# Side-chain changes in a minibinder against a bacterial aspartyl protease

The binder covers a surface of this bacterial aspartyl protease that runs from a hydrophobic patch of strand residues, across an aspartate-bearing loop, to a short helix and a stretch of mixed nonpolar and acidic side chains. The binder, 66 residues long, meets it with two helices and the loop between them.

Target sequence: MGLTKLKITVSNPAKPHNRQVVDFLVDSGAVYSVVGQEVLGKLGIKPSSEKEFTLANGEFIKRQLGGAVYEYGGETGHAPVIFGEKGDSNLLGAVTLEALGMVLDPLQRKLLNLPMVLGGLAGRQT

Starting binder sequence: NEIEKMVDEFAESFKERYANGRRFPGENPETVLRQFRLFLKAKGVSKKDRDEAVRELERKVKEIMQ

In silico complex, binder last:
Amino acid sequence: MGLTKLKITVSNPAKPHNRQVVDFLVDSGAVYSVVGQEVLGKLGIKPSSEKEFTLANGEFIKRQLGGAVYEYGGETGHAPVIFGEKGDSNLLGAVTLEALGMVLDPLQRKLLNLPMVLGGLAGRQT
Amino acid sequence: NEIEKMVDEFAESFKERYANGRRFPGENPETVLRQFRLFLKAKGVSKKDRDEAVRELERKVKEIMQ
Repeated sequence: MGLTKLKITVSNPAKPHNRQVVDFLVDSGAVYSVVGQEVLGKLGIKPSSEKEFTLANGEFIKRQLGGAVYEYGGETGHAPVIFGEKGDSNLLGAVTLEALGMVLDPLQRKLLNLPMVLGGLAGRQT
Repeated sequence: NEIEKMVDEFAESFKERYANGRRFPGENPETVLRQFRLFLKAKGVSKKDRDEAVRELERKVKEIMQ
């Protein structure tokens, strides 16, 4: 399967003028996006929680999470970000793709726009 | 058929990342299935065919994870 790389603007929701363009490897099998902690530090994004993950070999690791704003192709999305440690790649995860309204086409190695589905369409408004 | 090819490509992509021992947190079979369903929707695949294809991918993913 071919790799898809994208440049995406990441910003701090608490300090919107703090913006950086990040080179991501798109990984739609990853739940959350990963950005190096030095980059997140420059943005002023602080960790707000910690999450434990189980690796394929049964080993557990812990990583800090914060919140980020992502911009790509005129779309904006709010999503969590994992603080990447040394050796981690910058990865664009599925939650971020969905927040941007997009999905990876791994055959064509590009993002597709998703049709918008309106929330709150309970049967009272038809 | 084309839908079977799409199922196989997503399963192979998942297998590559999973079986190669990548230590990246957060890979989740439900995420893969959700992304596949969204991909099929973006491609205009009918709901019936999407549901069938997702079940087939789920079977393959579970076999890969044992």

All structures and binding outcomes here are computed predictions, and none comes from an assay. Each trial modifies the running best and is compared with it. Residues belong to the binder unless marked as the target's.

## Trial 1: Ser13Ala and Leu38Ile

Ser13Ala with Leu38Ile is predicted to leave binding about the same. In the second helix, isoleucine rests against target Glu98, Val103 and Leu114 just as leucine does, as befits a similar nonpolar side chain. In the first helix, Ser13 has no steady partner, and alanine only grazes target Pro106. The starting design stays.

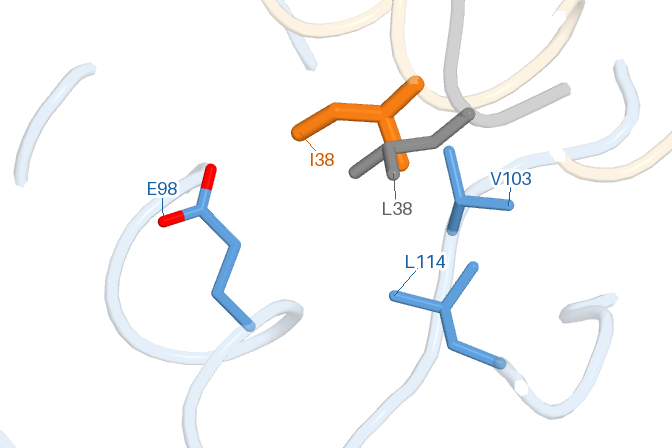
Leu38Ile beside target Glu98, Val103 and Leu114, with the old side chain gray, the new one orange and target residues blue. Throughout, dashed lines are the polar contacts of just the one model drawn; the text follows the consensus of the predictions, so the two can differ.

## Trial 2: Arg17Met and Phe39Arg

Together, Arg17Met and Phe39Arg are predicted to diminish binding. In the running best, Arg17 forms a salt bridge with target Asp27, and Phe39 lies against target Asp105 and Leu112. The variant cannot be placed reliably. Losing either the charge pair or the aromatic packing could be responsible.

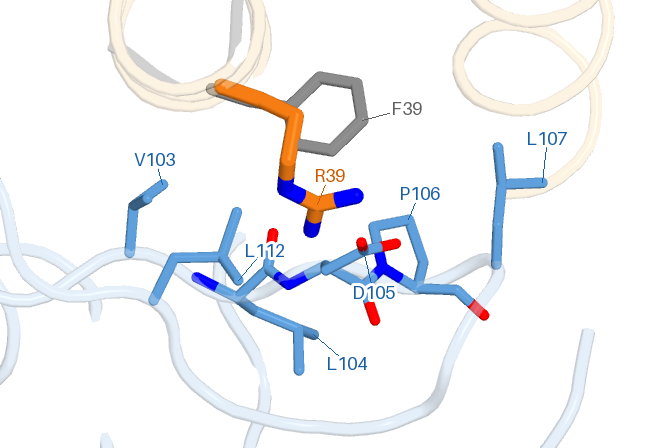
Phe39Arg, laid onto the earlier design's pose, near target Asp105, Pro106 and Leu112.

## Trial 3: Arg34Ala and Leu38Phe

Pairing Arg34Ala with Leu38Phe also diminishes predicted binding. Both original residues touch target Glu98, Arg34 through a salt bridge that alanine cannot make. Phenylalanine may also be too bulky for the leucine's place, but the variant's position is uncertain and the two effects cannot be separated.

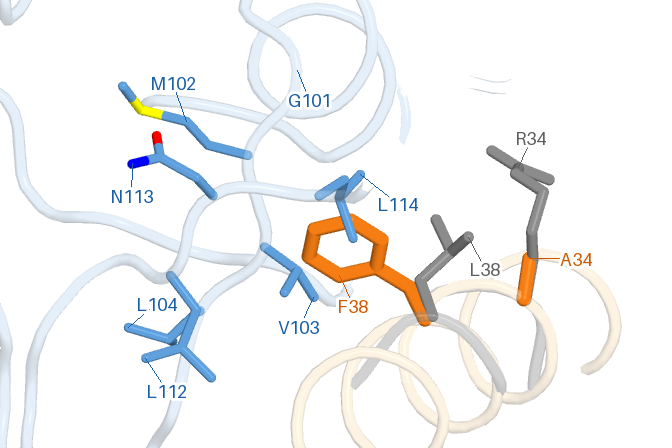
Leu38Phe and Arg34Ala, laid onto the earlier design's pose, with target Val103, Leu112 and Leu114.

## Trial 4: Gly26Tyr and Gln35Phe

Gly26Tyr plus Gln35Phe is expected to diminish binding. Gly26, in the loop, makes a backbone hydrogen bond with target Val31, while Gln35 sits against target Ser28 and Ala94 and hydrogen-bonds to target Glu98. No dependable arrangement emerges for the variant. Large rings might crowd either site, and phenylalanine cannot supply the glutamine's hydrogen bond.

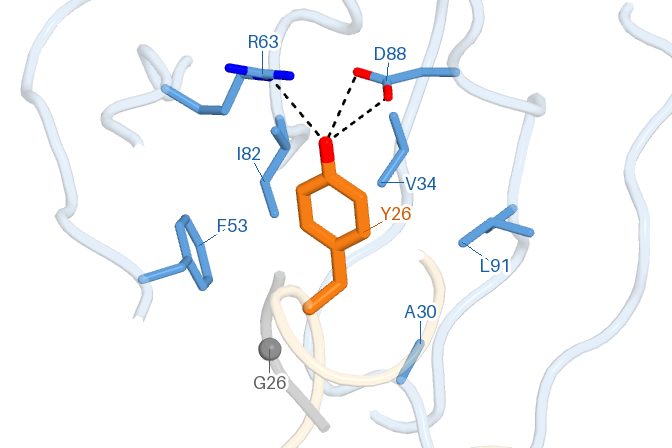
Gly26Tyr among target Ala30, Val34, Phe53 and Leu91.

## Trial 5: Glu2Leu and Glu9Ala

Glu2Leu and Glu9Ala are predicted to boost binding greatly, and both enter the running best. Position 2 has no steady target contact before or after. Ala9 keeps the glutamate's contact with target Leu107 and adds target Met1, while Lys43 gains packing against target Leu112. A small nonpolar residue plausibly suits these hydrophobic neighbours better than a carboxylate, although neither change is tested alone.

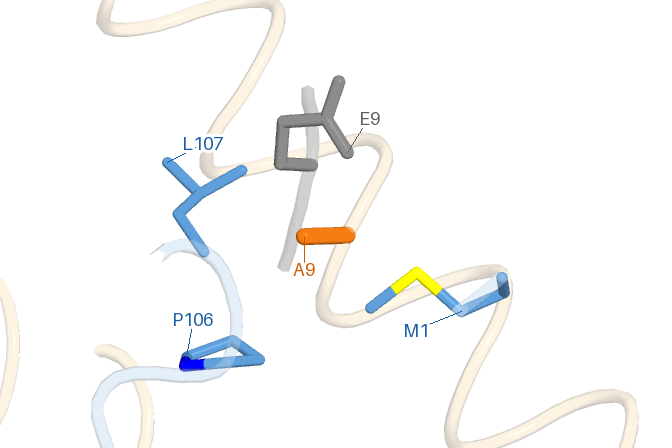
Glu9Ala beside target Met1, Pro106 and Leu107.

## Trial 6: Pro25Ile

Pro25Ile gives a large boost to predicted binding and is carried forward. Proline touches target Phe53, Ile61 and Ile82, whereas isoleucine lies against target Val34 and Ile61. Nearby, Arg23 gains a hydrogen bond to target Ser89, though Arg22 approaches the like charge of target Arg63. The branched side chain may fit this hydrophobic patch better, or removing proline's constraint may let the loop settle.

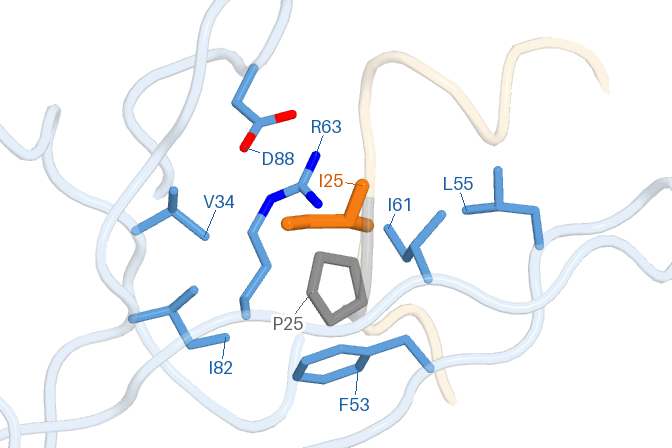
Pro25Ile with target Val34, Phe53, Ile61 and Ile82.

## Trial 7: Arg22Gly

With Arg22Gly, predicted binding is essentially unchanged, so arginine stays. Arg22 forms a salt bridge with target Asp88, hydrogen-bonds to the backbone of target Lys86 and touches target Gly87. Glycine merely brushes that loop, and Asn28 loses target Val31. Relief from repulsion by target Arg63 may compensate, along with new contacts such as a backbone hydrogen bond between Arg23 and target Ser89.

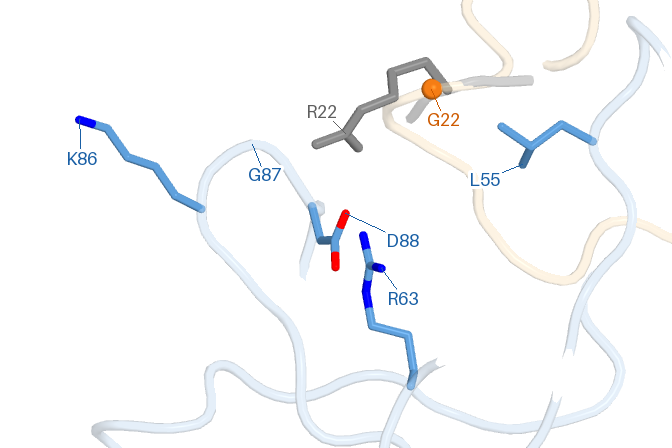
Arg22Gly near target Arg63, Lys86, Gly87 and Asp88.

## Trial 8: Lys41Ala

Lys41Ala makes no appreciable difference to predicted binding and is not kept. Neither lysine nor alanine steadily touches the target from this position in the second helix, which is consistent with the result.

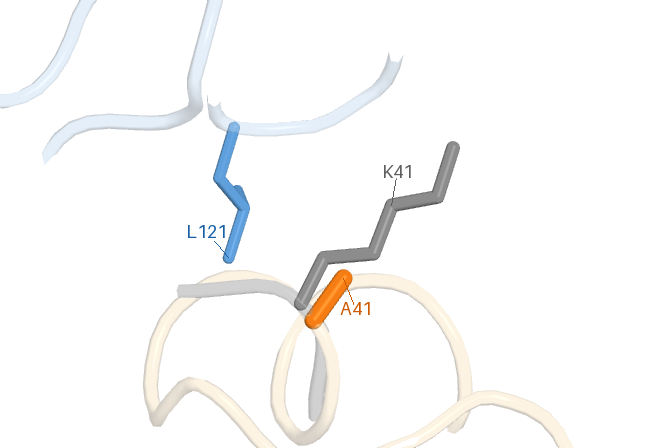
Lys41Ala shown with target Leu121.

## Trial 9: Arg22Pro and Glu27Leu

Combining Arg22Pro with Glu27Leu is predicted to diminish binding sharply. Leu27 keeps the contact with target Gly29 and removes a negative charge near target Asp27, which looks helpful. Pro22, however, gives up the arginine's contacts and only skims target Leu55 and Asn57, and Arg23 loses its hydrogen bond to target Ser89. Since glycine is tolerated at 22, losing arginine is an unlikely explanation by itself. Proline may distort the loop, or Leu27 may carry its own cost.

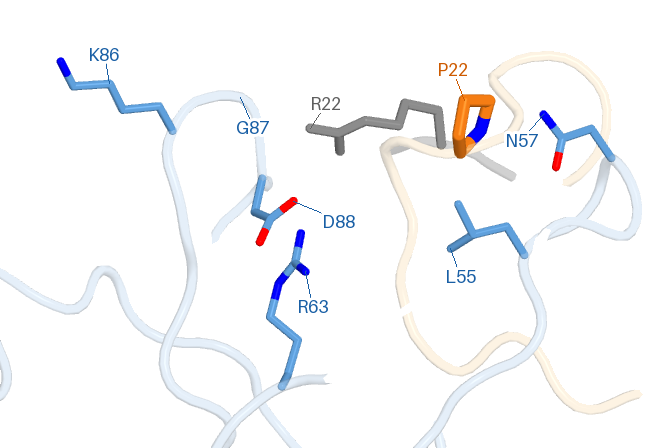
Arg22Pro with target Leu55, Asn57, Arg63 and Asp88.

## Trial 10: Phe39Lys

Phe39Lys greatly diminishes predicted binding. The ring's partners include target Asp105 and Leu112, and the lysine variant has no trustworthy docked position. Although lysine could in principle pair with the aspartate, this site seems to need a broad nonpolar face more than a complementary charge. That reading also fits the earlier variant containing Arg39.

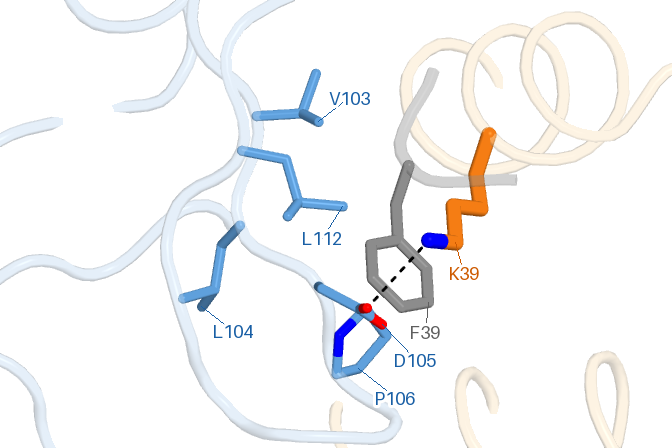
Phe39Lys beside target Val103, Asp105, Pro106 and Leu112.

## Trial 11: Gln35Leu

Predicted binding is severely diminished by Gln35Leu. Glutamine fits against target Ser28 and Ala94 while hydrogen-bonding to target Glu98. Leucine is similar in size but lacks the amide, and its contacts cannot be assigned with confidence. The polar tip probably matters, which would also fit the variant containing Phe35.

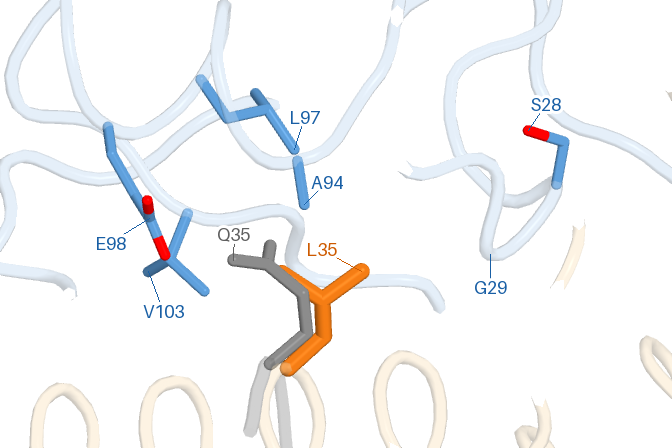
Gln35Leu among target Ser28, Ala94, Leu97 and Glu98.

## Trial 12: Phe10Glu

Phe10Glu is predicted to boost binding and joins the running best. Both side chains rest on target Pro106. Elsewhere, Ala9, Glu16 and Ile25 gain contacts with target Pro106, Leu3 and Leu55 respectively, while Lys43 loses its salt bridge to target Asp105. The binder may seat itself a little differently without the ring, but the contact at position 10 does not itself explain the gain.

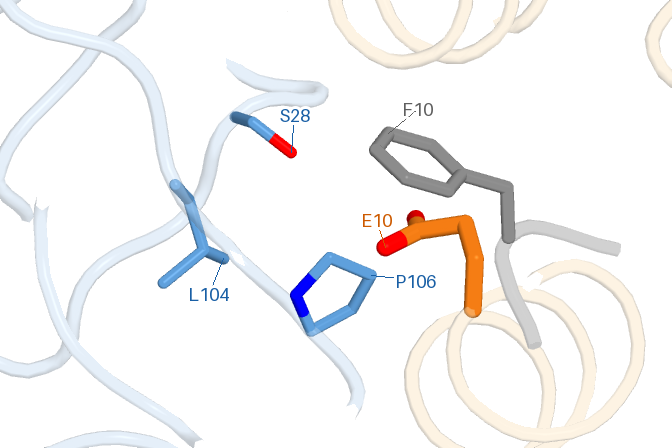
Phe10Glu near target Ser28, Leu104 and Pro106.

## Trial 13: Ser13Asn

Ser13Asn leaves predicted binding about level, and serine remains. In the running best, Ser13 hydrogen-bonds to the backbone of target Gly2. Asparagine instead leans on target Leu3, and Ile25 picks up target Arg63. Trading the hydrogen bond for packing appears to be an even exchange.

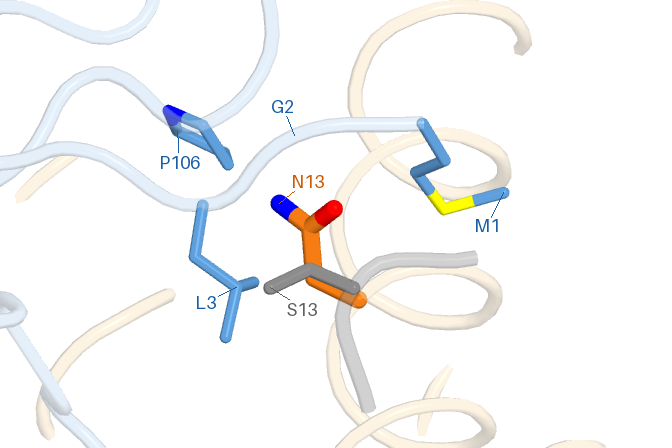
Ser13Asn beside target Met1, Gly2 and Leu3.

## Trial 14: Glu10Arg and Phe39Tyr

Glu10Arg with Phe39Tyr is expected to diminish binding greatly. Arg10 still touches target Pro106. Tyr39 retains target Asp105, Pro106 and Leu112 and adds a hydrogen bond to that aspartate, but loses target Val103. Glu16 and Phe24 also lose target Leu3. The hydroxyl may displace the ring, or the charge reversal at 10 may be unfavorable. Either way, an extra hydrogen bond does not ensure a gain.

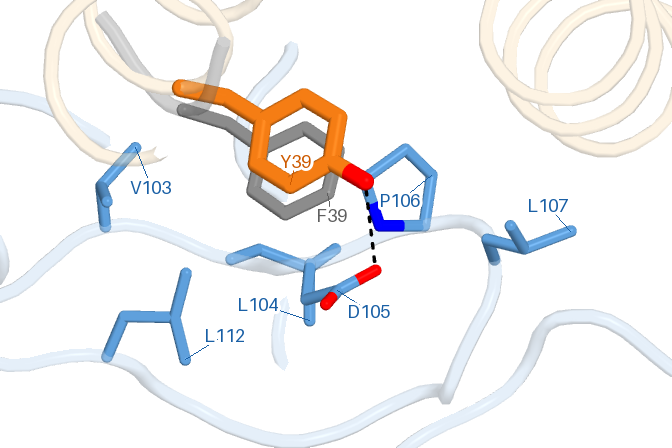
Phe39Tyr with target Val103, Asp105, Pro106 and Leu112.

## Trial 15: Leu38Arg

Modelled binding holds steady with Leu38Arg, and the change is not kept. Leu38 now packs only against target Glu98. Arginine preserves that contact, reaches target Val103 and hydrogen-bonds to the backbone of target Met102. The cost of ordering and partly desolvating a long, charged side chain may cancel these additions.

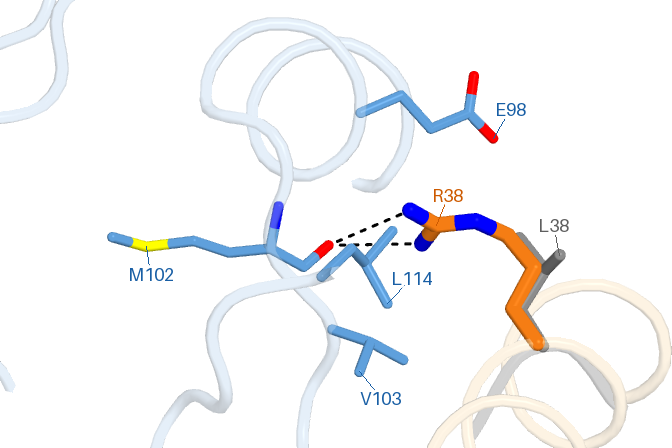
Leu38Arg near target Glu98, Met102, Val103 and Leu114.

## Trial 16: Val32Leu

Val32Leu is predicted to have little effect on binding, so valine stays. The longer leucine settles against target Ser28 and Gly29, which valine scarcely reaches. Meanwhile Ile25 loses target Leu55 and Phe36 loses target Pro106, suggesting that closer packing here is paid for elsewhere.

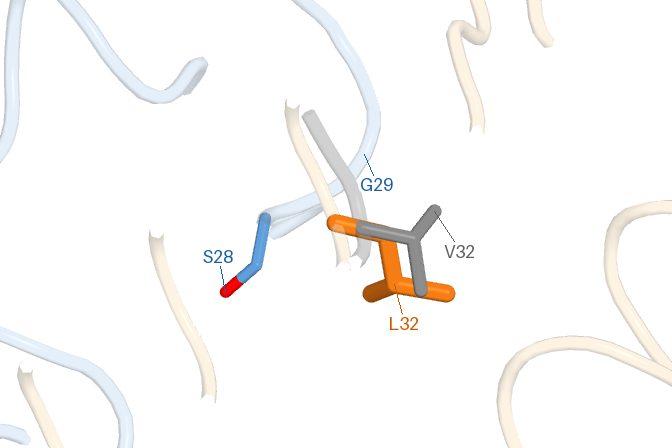
Val32Leu beside target Ser28 and Gly29.

## The overall best: Glu2Leu, Glu9Ala, Phe10Glu and Pro25Ile

The design from trial 12 is the overall best, and its four changes together are predicted to boost binding greatly over the start.

Final binder sequence: NLIEKMVDAEAESFKERYANGRRFIGENPETVLRQFRLFLKAKGVSKKDRDEAVRELERKVKEIMQ

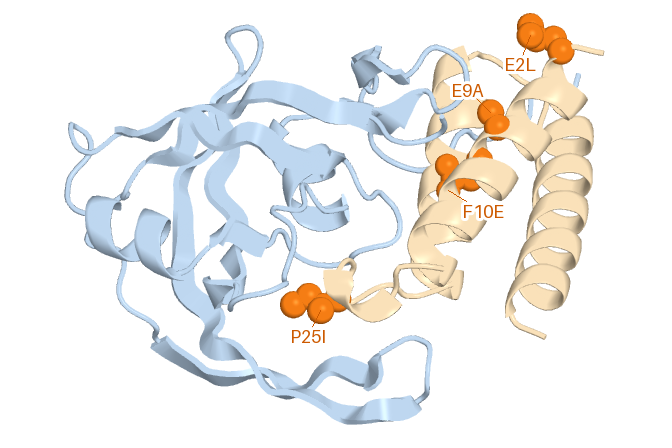
The final complex, with the target pale blue, the binder pale orange and the side chains that differ from the start as orange spheres.

## What this target wants from a binder

In the second helix, the predictions favor glutamine at 35, hydrogen-bonded to target Glu98, and phenylalanine at 39, packed against target Val103, Asp105, Pro106 and Leu112. In the loop, they favor isoleucine over proline at 25, facing target Val34, Leu55 and Ile61, while the untested Phe24 covers target Leu3, Leu25 and Leu91. In the first helix, they prefer glutamate to phenylalanine at 10 and favor a small nonpolar residue at 9, though Ala9 is seen only alongside Leu2.

The salt bridges from Arg17 to target Asp27 and from Arg34 to target Glu98 look worth keeping, with the caveat that each is removed only in a paired change. Positions 13, 22, 32, 38 and 41 tolerate some substitutions without predicted gain.

The predictions argue most directly against lysine at 39 and leucine at 35. Paired changes also suggest caution with arginine or tyrosine at 39, arginine at 10, proline at 22, leucine at 27 and aromatic rings at 26, 35 or 38. Overall, they favor preserving the fit of the whole interface over adding an isolated contact.